Student: The target is an antitoxin Xre/MbcA/ParS-like toxin-binding domain-containing protein from Betaproteobacteria: MLSKTTRSSHRPRNSIKRAGRLKLTMMLLKLFELWQLTTEEKLSTLGMPADYRSVLRRYAHGQAIPGNRDTIDRASHLIAIHQCLRLLFPNNRELAYGWMKTKNKSMHGYSPIEMIDHLGFSGLLIVHRYLSKAVNG

The starting design is a 93-residue minibinder: NYTEKEKEKAKKEIEKELDKLEKKMKELKKSKDKDKVKKEILEVQAILTKLISMIFHYDLDEDDADKQLARVYDLFIEVLDLEQKVADEENND

The two are predicted to dock like this:
């Protein structure tokens, strides 16, 4: 009668296991390095509070980002932004990797990183959509 | 909301593309044509971005997705390393 905790097949099928999430984390950390983000900019980009520096340090030391939808979606958009920038600036690596911190008239004088800080996930979507339009336009 | 047949087809497509990209990267690492390497690196990176999206979209088996993301990560780093190598060689010319 009393059900017991044998490991069941009821694990979330939509979650990538820790090993895959670790690889995604490593790609994000590499992007942050290429974009030369400060610790606060990294936290803001990941949607983390400013007092979460210890969590960010754990990612740098082998902890994987969590498998929740917000975090995984942010990772996917950031990698897509990287690809858009490489397509837009194929012969200017300095511009491509510096773009996220460069103030931009199309963003009312804010940098893309500042847009994400001000608007959270919505800011990330605005930046990605702007770049995707520029690539296709 | 994909059938198991659709997921299996997507898995095979992803693995086929990864095989092609891995072969392409081996060829690019040997190439002396810097303009070709720079162009084809961008193509590899574009396909990698699409493969990441496909892995999440089709809700593939966790073990398959883990293996595929490990291959994607290795290629992602190889692209960046080759990009840097080509840039360094141009600065020394």
């Amino acid at each position: 009668m009393l059900s017991k905790t044998t490991r069941s097949s009821h694990r979330p099928r939509n979650s990538i296991k820790r090993a895959g999430r670790l690889k995604l984390t490593m790609m994000l950390l590499k992007l942050f390095e290429l974009w030369q983000l400060t610790t606060e900019e990294k936290l803001s980009t990941l949607g983390m509070p400013a007092d979460y520096r210890s969590v960010l340090r754990r990612y740098a030391h082998g902890q994987a980002i969590p498998g929740n939808r917000d975090t995984i979606d942010r990772a996917s958009h950031l990698i897509a932004i990287h690809q858009c920038l490489r397509l837009l600036f194929p012969n200017n690596r300095e511009l491509a990797y510096g773009w996220m911190k460069t103030k931009n008239k199309s963003m009312h004088g804010y940098s893309p990183i500042e847009m994400i800080d001000h608007l959270g996930f919505s800011g990330l979507l605005i930046v990605h959509r702007y770049l995707s339009k520029a690539v296709n336009g | 909301n994909y059938t198991e047949k659709e997921k299996e087809k997507a898995k095979k497509e992803i693995e086929k593309e990864l095989d092609k990209l891995e072969k392409k990267m081996k060829e690019l690492k040997k190439s002396k044509d810097k303009d070709k390497v720079k162009k084809e690196i961008l193509e590899v990176q574009a396909i990698l971005t699409k493969l990441i999206s496909m892995i999440f979209h089709y809700d593939l088996d966790e073990d398959d997705a883990d293996k595929q993301l490990a291959r994607v990560y290795d290629l992602f780093i190889e692209v960046l390393d080759l990009e840097q190598k080509v840039a360094d060689e141009e600065n020394n010319d």

How does it sit on the target?

Tutor: The structures and all effects on binding are computed predictions, not measurements. The binder lays its second and third helices against the target. In the middle, its Ile52, Val72, Tyr73 and Phe76 gather around target Met27. At one end, binder Asp63 forms a salt bridge with Lys17 in a target loop; at the other, binder Glu83 pairs with target Arg86.

Student: With that as the incumbent, the best design so far, what do the binder mutations A46Y and Q84E do?

Tutor: This mutant is expected to be a stronger binder and becomes the incumbent. In helix 2, Ala46 has a backbone hydrogen bond to target Gln83, whereas the larger tyrosine reaches target Leu87. In helix 3, Gln84's hydrogen bond to target Arg93 fades to a glancing contact with glutamate. The new hydrophobic packing may help, but neither mutation is tested alone.

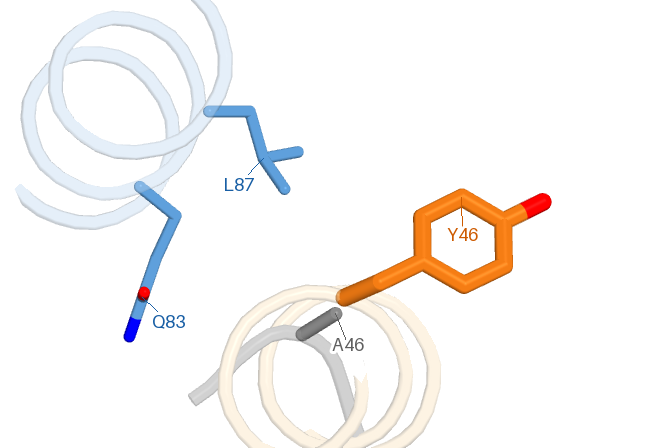
A46Y beside target Gln83 and Leu87, with the old side chain gray, the new one orange and target residues blue. Each close-up shows one of several predicted models, with close polar atoms joined by dashes; the text follows the consensus of the predictions, so the two can differ.

Student: What about D59T with L69Y?

Tutor: Expect a much weaker binder. Threonine gives up the hydrogen bond from Asp59, in a binder loop, to target Ser15. Tyr69 keeps leucine's contacts with target Ile16 and Gly20 and adds Leu24, but the binder shifts. Either the lost bond or the bulkier ring could be responsible.

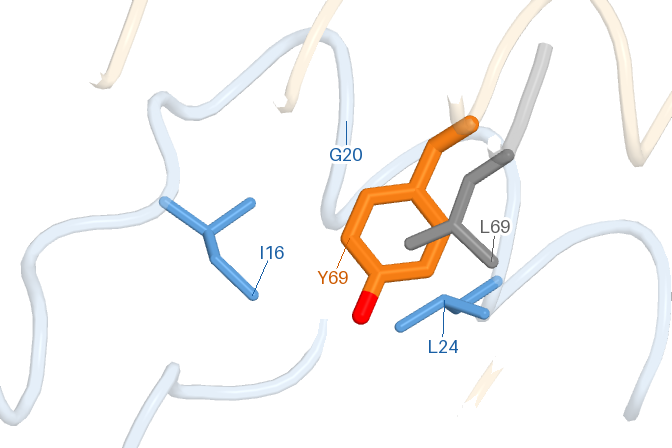
L69Y among target Ile16, Gly20 and Leu24.

Student: And L48M, D66N and E84M?

Tutor: That mutant is expected to bind far more weakly. In the incumbent, Leu48 and Glu84 only graze the target, while Asp66 hydrogen-bonds to the backbone of target Lys17 and Gly20. This makes position 66 a suspect, but the mutant cannot be placed reliably, so its contacts are unknown.

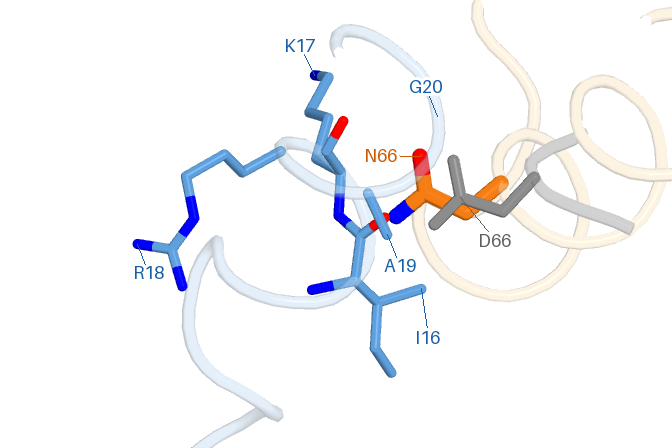
D66N beside the target stretch from Ile16 to Gly20.

Student: How do I52W, F56M, E83W and E84T fare?

Tutor: A far weaker binder is expected, with no dependable docking. The mutations remove Phe56's ring from target Ile16, Leu24, Ile72 and Ser76, along with the charge that pairs Glu83 with target Arg86. Ile52 and Glu84 have little contact to lose, though tryptophan at 52 might crowd the interface.

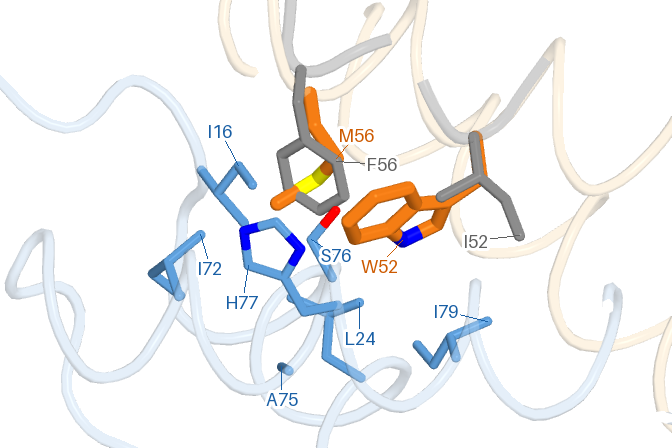
F56M and I52W laid onto the earlier design's pose, near target Ile16, Leu24, Ile72, Ser76 and Ile79.

Student: What happens with Q45W and D66W?

Tutor: Predicted binding is much weaker. Gln45 normally rests against target Arg86, and Asp66 holds the target backbone at Lys17 and Gly20. Tryptophan is bulky and cannot accept hydrogen bonds as aspartate does, but without a trustworthy arrangement of the complex, that explanation remains an inference.

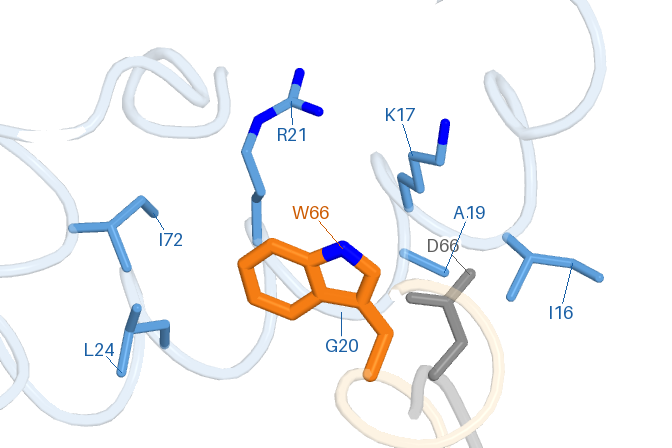
D66W near target Ile16, Lys17, Gly20 and Leu24.

Student: Suppose the mutations are K38Y, Q45I, Y46I and Y73F.

Tutor: This is expected to be about as strong a binder as the incumbent, which stays. Tyr38 trades lysine's faint touch on target Asn91 for contacts with Arg86, Pro90 and Arg93. Position 45 moves from target Arg86 to Gln83, and Ile46 still meets target Leu87. Phe73 keeps target Lys23 and Met27, swapping Met26 for Leu24. As the binder shifts, its Phe56 loses some packing, so gains and losses may cancel.

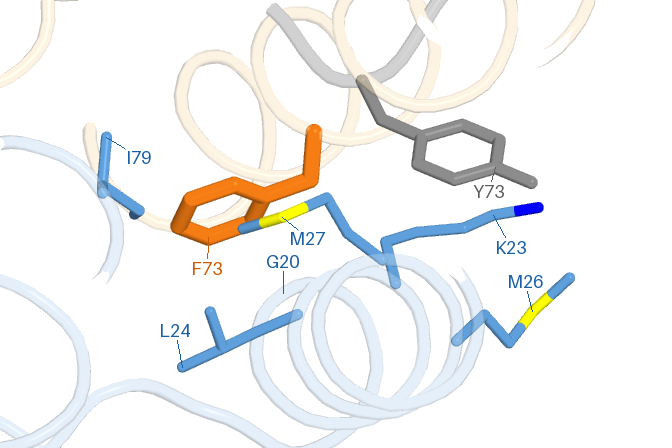
Y73F among target Lys23, Leu24, Met26 and Met27.

Student: What of E27K, T49F, I77T and A87D?

Tutor: Together they give what is expected to be a far weaker binder. The contacts do not readily explain it. Phe49 keeps threonine's contact with target Gln83 and adds Ala80, Asp87 turns a marginal contact with target Arg93 into a salt bridge, and binder positions 27 and 77 have no lasting target partner either way. Binder Phe76 does lose target His82. Attractive new contacts can accompany a worse design.

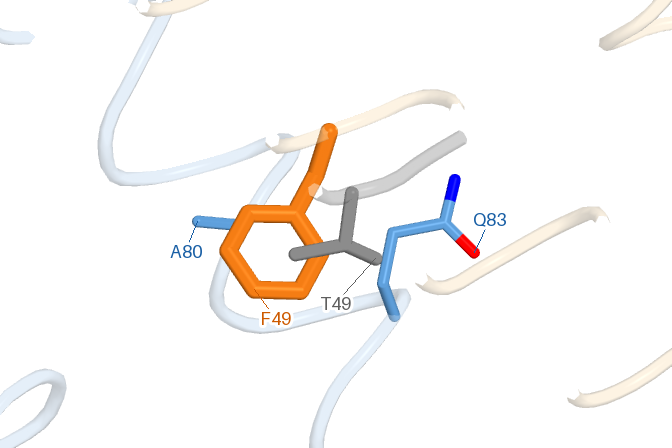
T49F beside target Ala80 and Gln83.

Student: And D61Y, E62Q, F76M and E84Y?

Tutor: Much weaker binding is predicted, and the binder's placement is uncertain. Asp61 and Glu62 both form salt bridges with target Arg11, which their neutral replacements cannot do. Methionine also replaces a rigid ring lying against target Met27, Lys30, Leu31 and His82. Either loss seems likelier to matter than Glu84's slight contact.

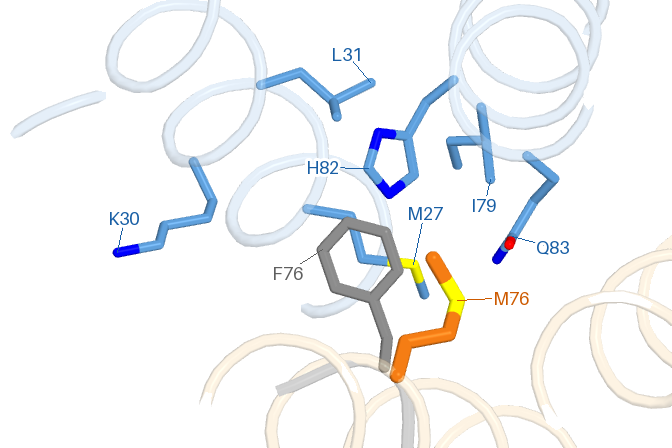
F76M laid onto the earlier design's pose, among target Met27, Lys30, Leu31 and His82.

Student: How about L42P, E62I, E83L and A87L?

Tutor: The expectation is a much weaker binder. Ile62 and Leu83 still touch the target, but the salt bridges to its Arg11 and Arg86 disappear, while Leu87 leans on target Arg93. The binder shifts, and its position 42 moves from target Pro90 to Leu87. Proline, lacking a backbone amide hydrogen, may also distort helix 2.

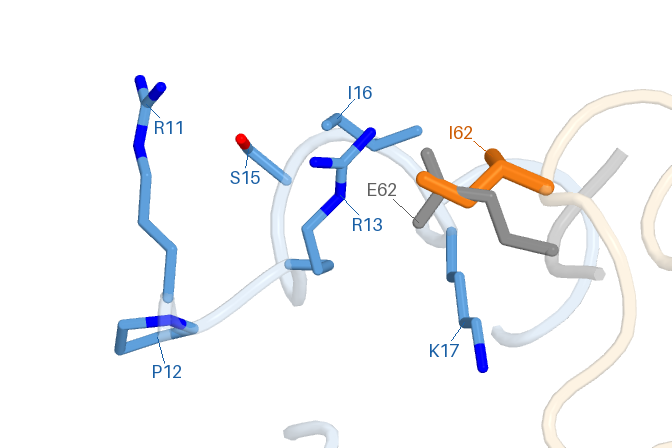
E62I beside target Arg11, Ser15, Ile16 and Lys17.

Student: What do K38E and E83R do?

Tutor: They are expected to make a far weaker binder, with no clear docking position. Both reverse a charge. Lys38 only brushes target Asn91, whereas Glu83 pairs with target Arg86, so arginine there would face another positive charge. Repulsion is a plausible cause.

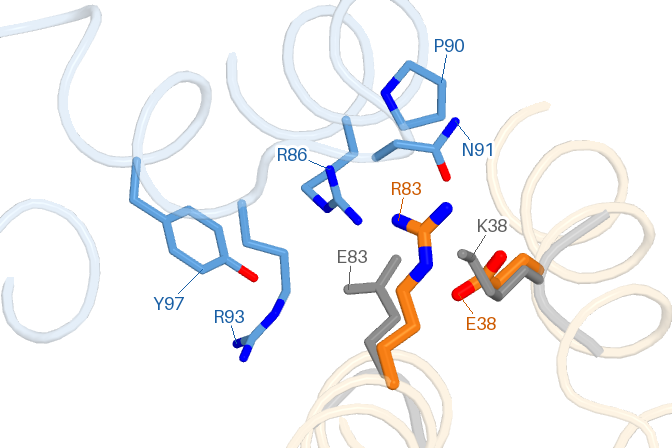
E83R and K38E laid onto the earlier design's pose, near target Arg86, Asn91, Arg93 and Tyr97.

Student: What about D66S with F76Y?

Tutor: A stronger binder is expected, and both mutations join the incumbent. Serine keeps the hydrogen bond to target Lys17's backbone but releases Gly20. Tyr76 retains target Met27 and His82 while exchanging Lys30 and Leu31 for Ile79. The binder shifts: its Gln45 now hydrogen-bonds to target His82 and Gln83, although its Phe56 loses packing. A smaller polar residue and a more polar ring may suit this new seating.

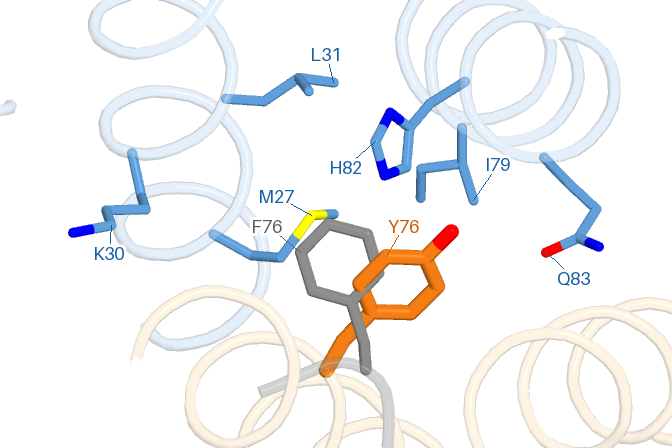
F76Y among target Met27, Lys30, Leu31, Ile79 and His82.

Student: And Y46L, Y76S and E84W?

Tutor: This mutant is expected to be a much weaker binder, and it docks differently. Leu46 loses tyrosine's packing against target Gln83, and Ser76 merely skims the target. Glu84, which in the incumbent now pairs with target Lys30, becomes a tryptophan against target Met27, Lys30 and Leu31. Its ring may be taking over surface that Tyr76 vacates.

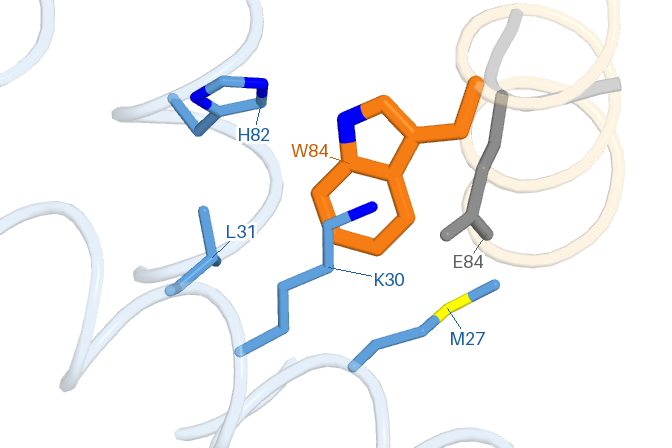
E84W with the old binder laid onto the new pose, near target Met27, Lys30, Leu31 and His82.

Student: How do N1Y, T49M, D59F and E83F turn out?

Tutor: Far weaker binding is expected, again in a different orientation. Thr49's hydrogen bond to target Gln83 gives way to methionine packing against target His77 and His128. Phe83 touches target Gln83, Arg86 and Leu87 but cannot reproduce glutamate's bonds to Arg86 and Tyr97. Binder Tyr1 and Phe59 find no stable partner. The lost polar bonds may help set the orientation.

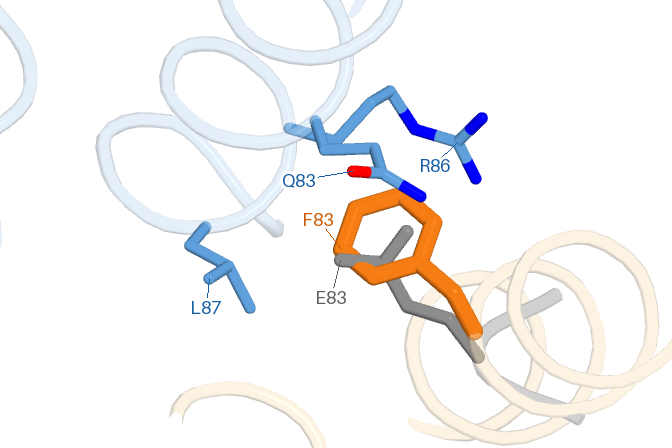
E83F with the old binder laid onto the new pose, beside target Gln83, Arg86 and Leu87.

Student: What comes of K36F, Y46A and D74S?

Tutor: The result is expected to be a stronger binder, so all three are kept. The contacts offer little explanation. Position 36 stays off the interface, Ala46 has less contact with target Gln83, and Ser74 loses aspartate's salt bridge to target Lys23. Binder Gln45 does gain packing against target His82. Since both adding and removing Tyr46 accompany gains, it is evidently dispensable here.

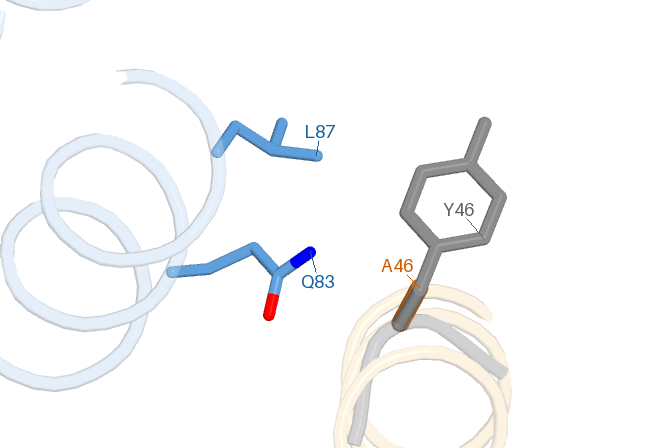
Y46A beside target Gln83 and Leu87.

Student: What if S66D and Y76F restore the starting residues?

Tutor: Then a much weaker binder is expected. Asp66 bonds to the backbone of target Gly20 instead of Lys17, and Phe76 leaves target Ile79 and His82 for Lys30 and Leu31. The binder shifts, and its Gln45 loses the hydrogen bonds to target His82 and Gln83. This supports Ser66 and Tyr76 as a pair without separating their contributions.

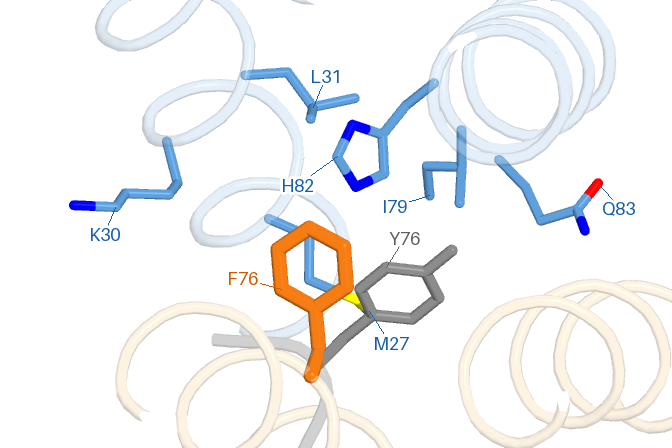
Y76F among target Met27, Lys30, Leu31, Ile79 and His82.

Student: And D63Q with Y76Q?

Tutor: Predicted binding falls sharply. Gln63 still touches target Lys17 but forfeits the salt bridge. Gln76 keeps only target Met27, losing Ile79 and His82, and binder Gln45 also loses target His82. Polarity alone may be a poor substitute for tyrosine's ring.

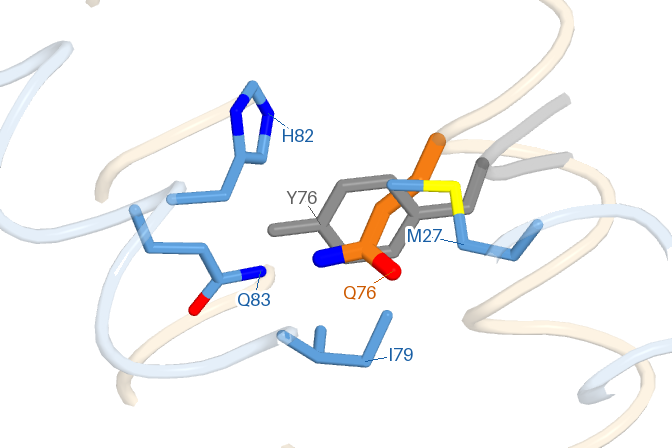
Y76Q near target Met27, Ile79, His82 and Gln83.

Student: What about V37I, I41A, D61E and D81N?

Tutor: This mutant is expected to be a stronger binder and replaces the incumbent. Positions 37 and 41 make no persistent target contact before or after. Glu61 just reaches target Arg11, and Asn81 turns a salt bridge with target Lys30 into a hydrogen bond. Binder Asp59 gains a salt bridge to target Arg13 and a hydrogen bond to target Asn14's backbone. That loop grip may outweigh hydrogen bonds lost to target Gln83 and Tyr97.

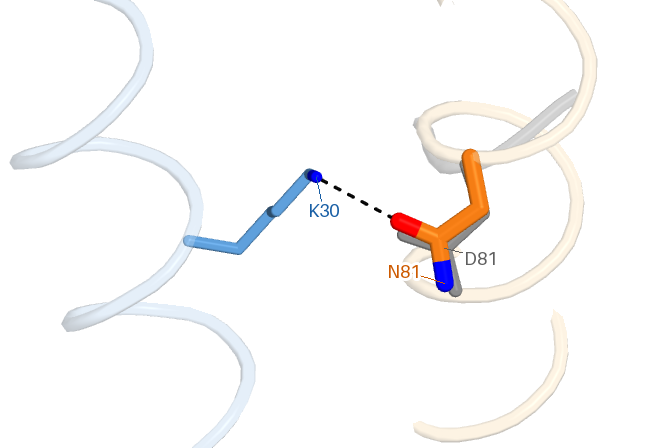
D81N beside target Lys30.

Student: Which design is best overall?

Tutor: That incumbent, which has a confidently predicted interface and is expected to be a far stronger binder than the start. It carries K36F, V37I, I41A, D61E, D66S, D74S, F76Y, D81N and Q84E.

Its sequence is: NYTEKEKEKAKKEIEKELDKLEKKMKELKKSKDKDFIKKEALEVQAILTKLISMIFHYDLEEDDASKQLARVYSLYIEVLNLEEKVADEENND

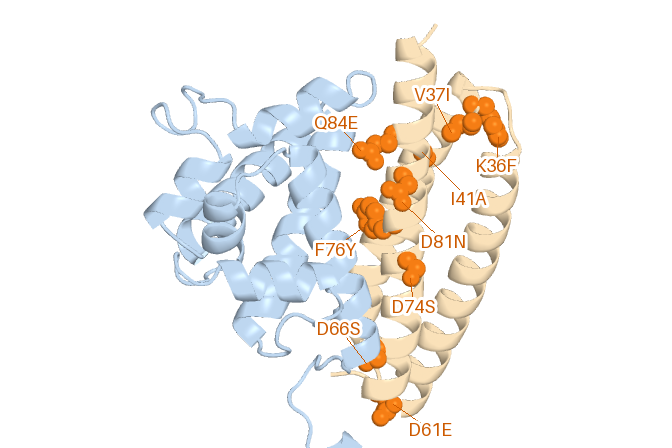
The final complex, with the target pale blue, the binder pale orange and side chains that differ from the start as orange spheres.

Student: So what does this target want from a binder?

Tutor: The predictions favor a hydrophobic middle with acidic flanks. Binder Tyr73, Tyr76, Ile77 and Leu80 cover target Met27, while binder Phe56 and Leu69 cover target Ile16. The best-supported choice is small, polar Ser66 together with aromatic Tyr76, a pairing that appears to bring binder Gln45 to target His82.

On the flanks, they favor binder Asp59 facing target Arg11 and Arg13, Asp63 facing target Lys17, Glu83 facing target Arg86, and Glu84 facing target Lys30. They argue against removing those charges, especially at 83, or losing the ring at 76, and more tentatively against bulk at 49 or 66 and proline in helix 2. Every mutant combines several changes, so advice on any single position remains an inference.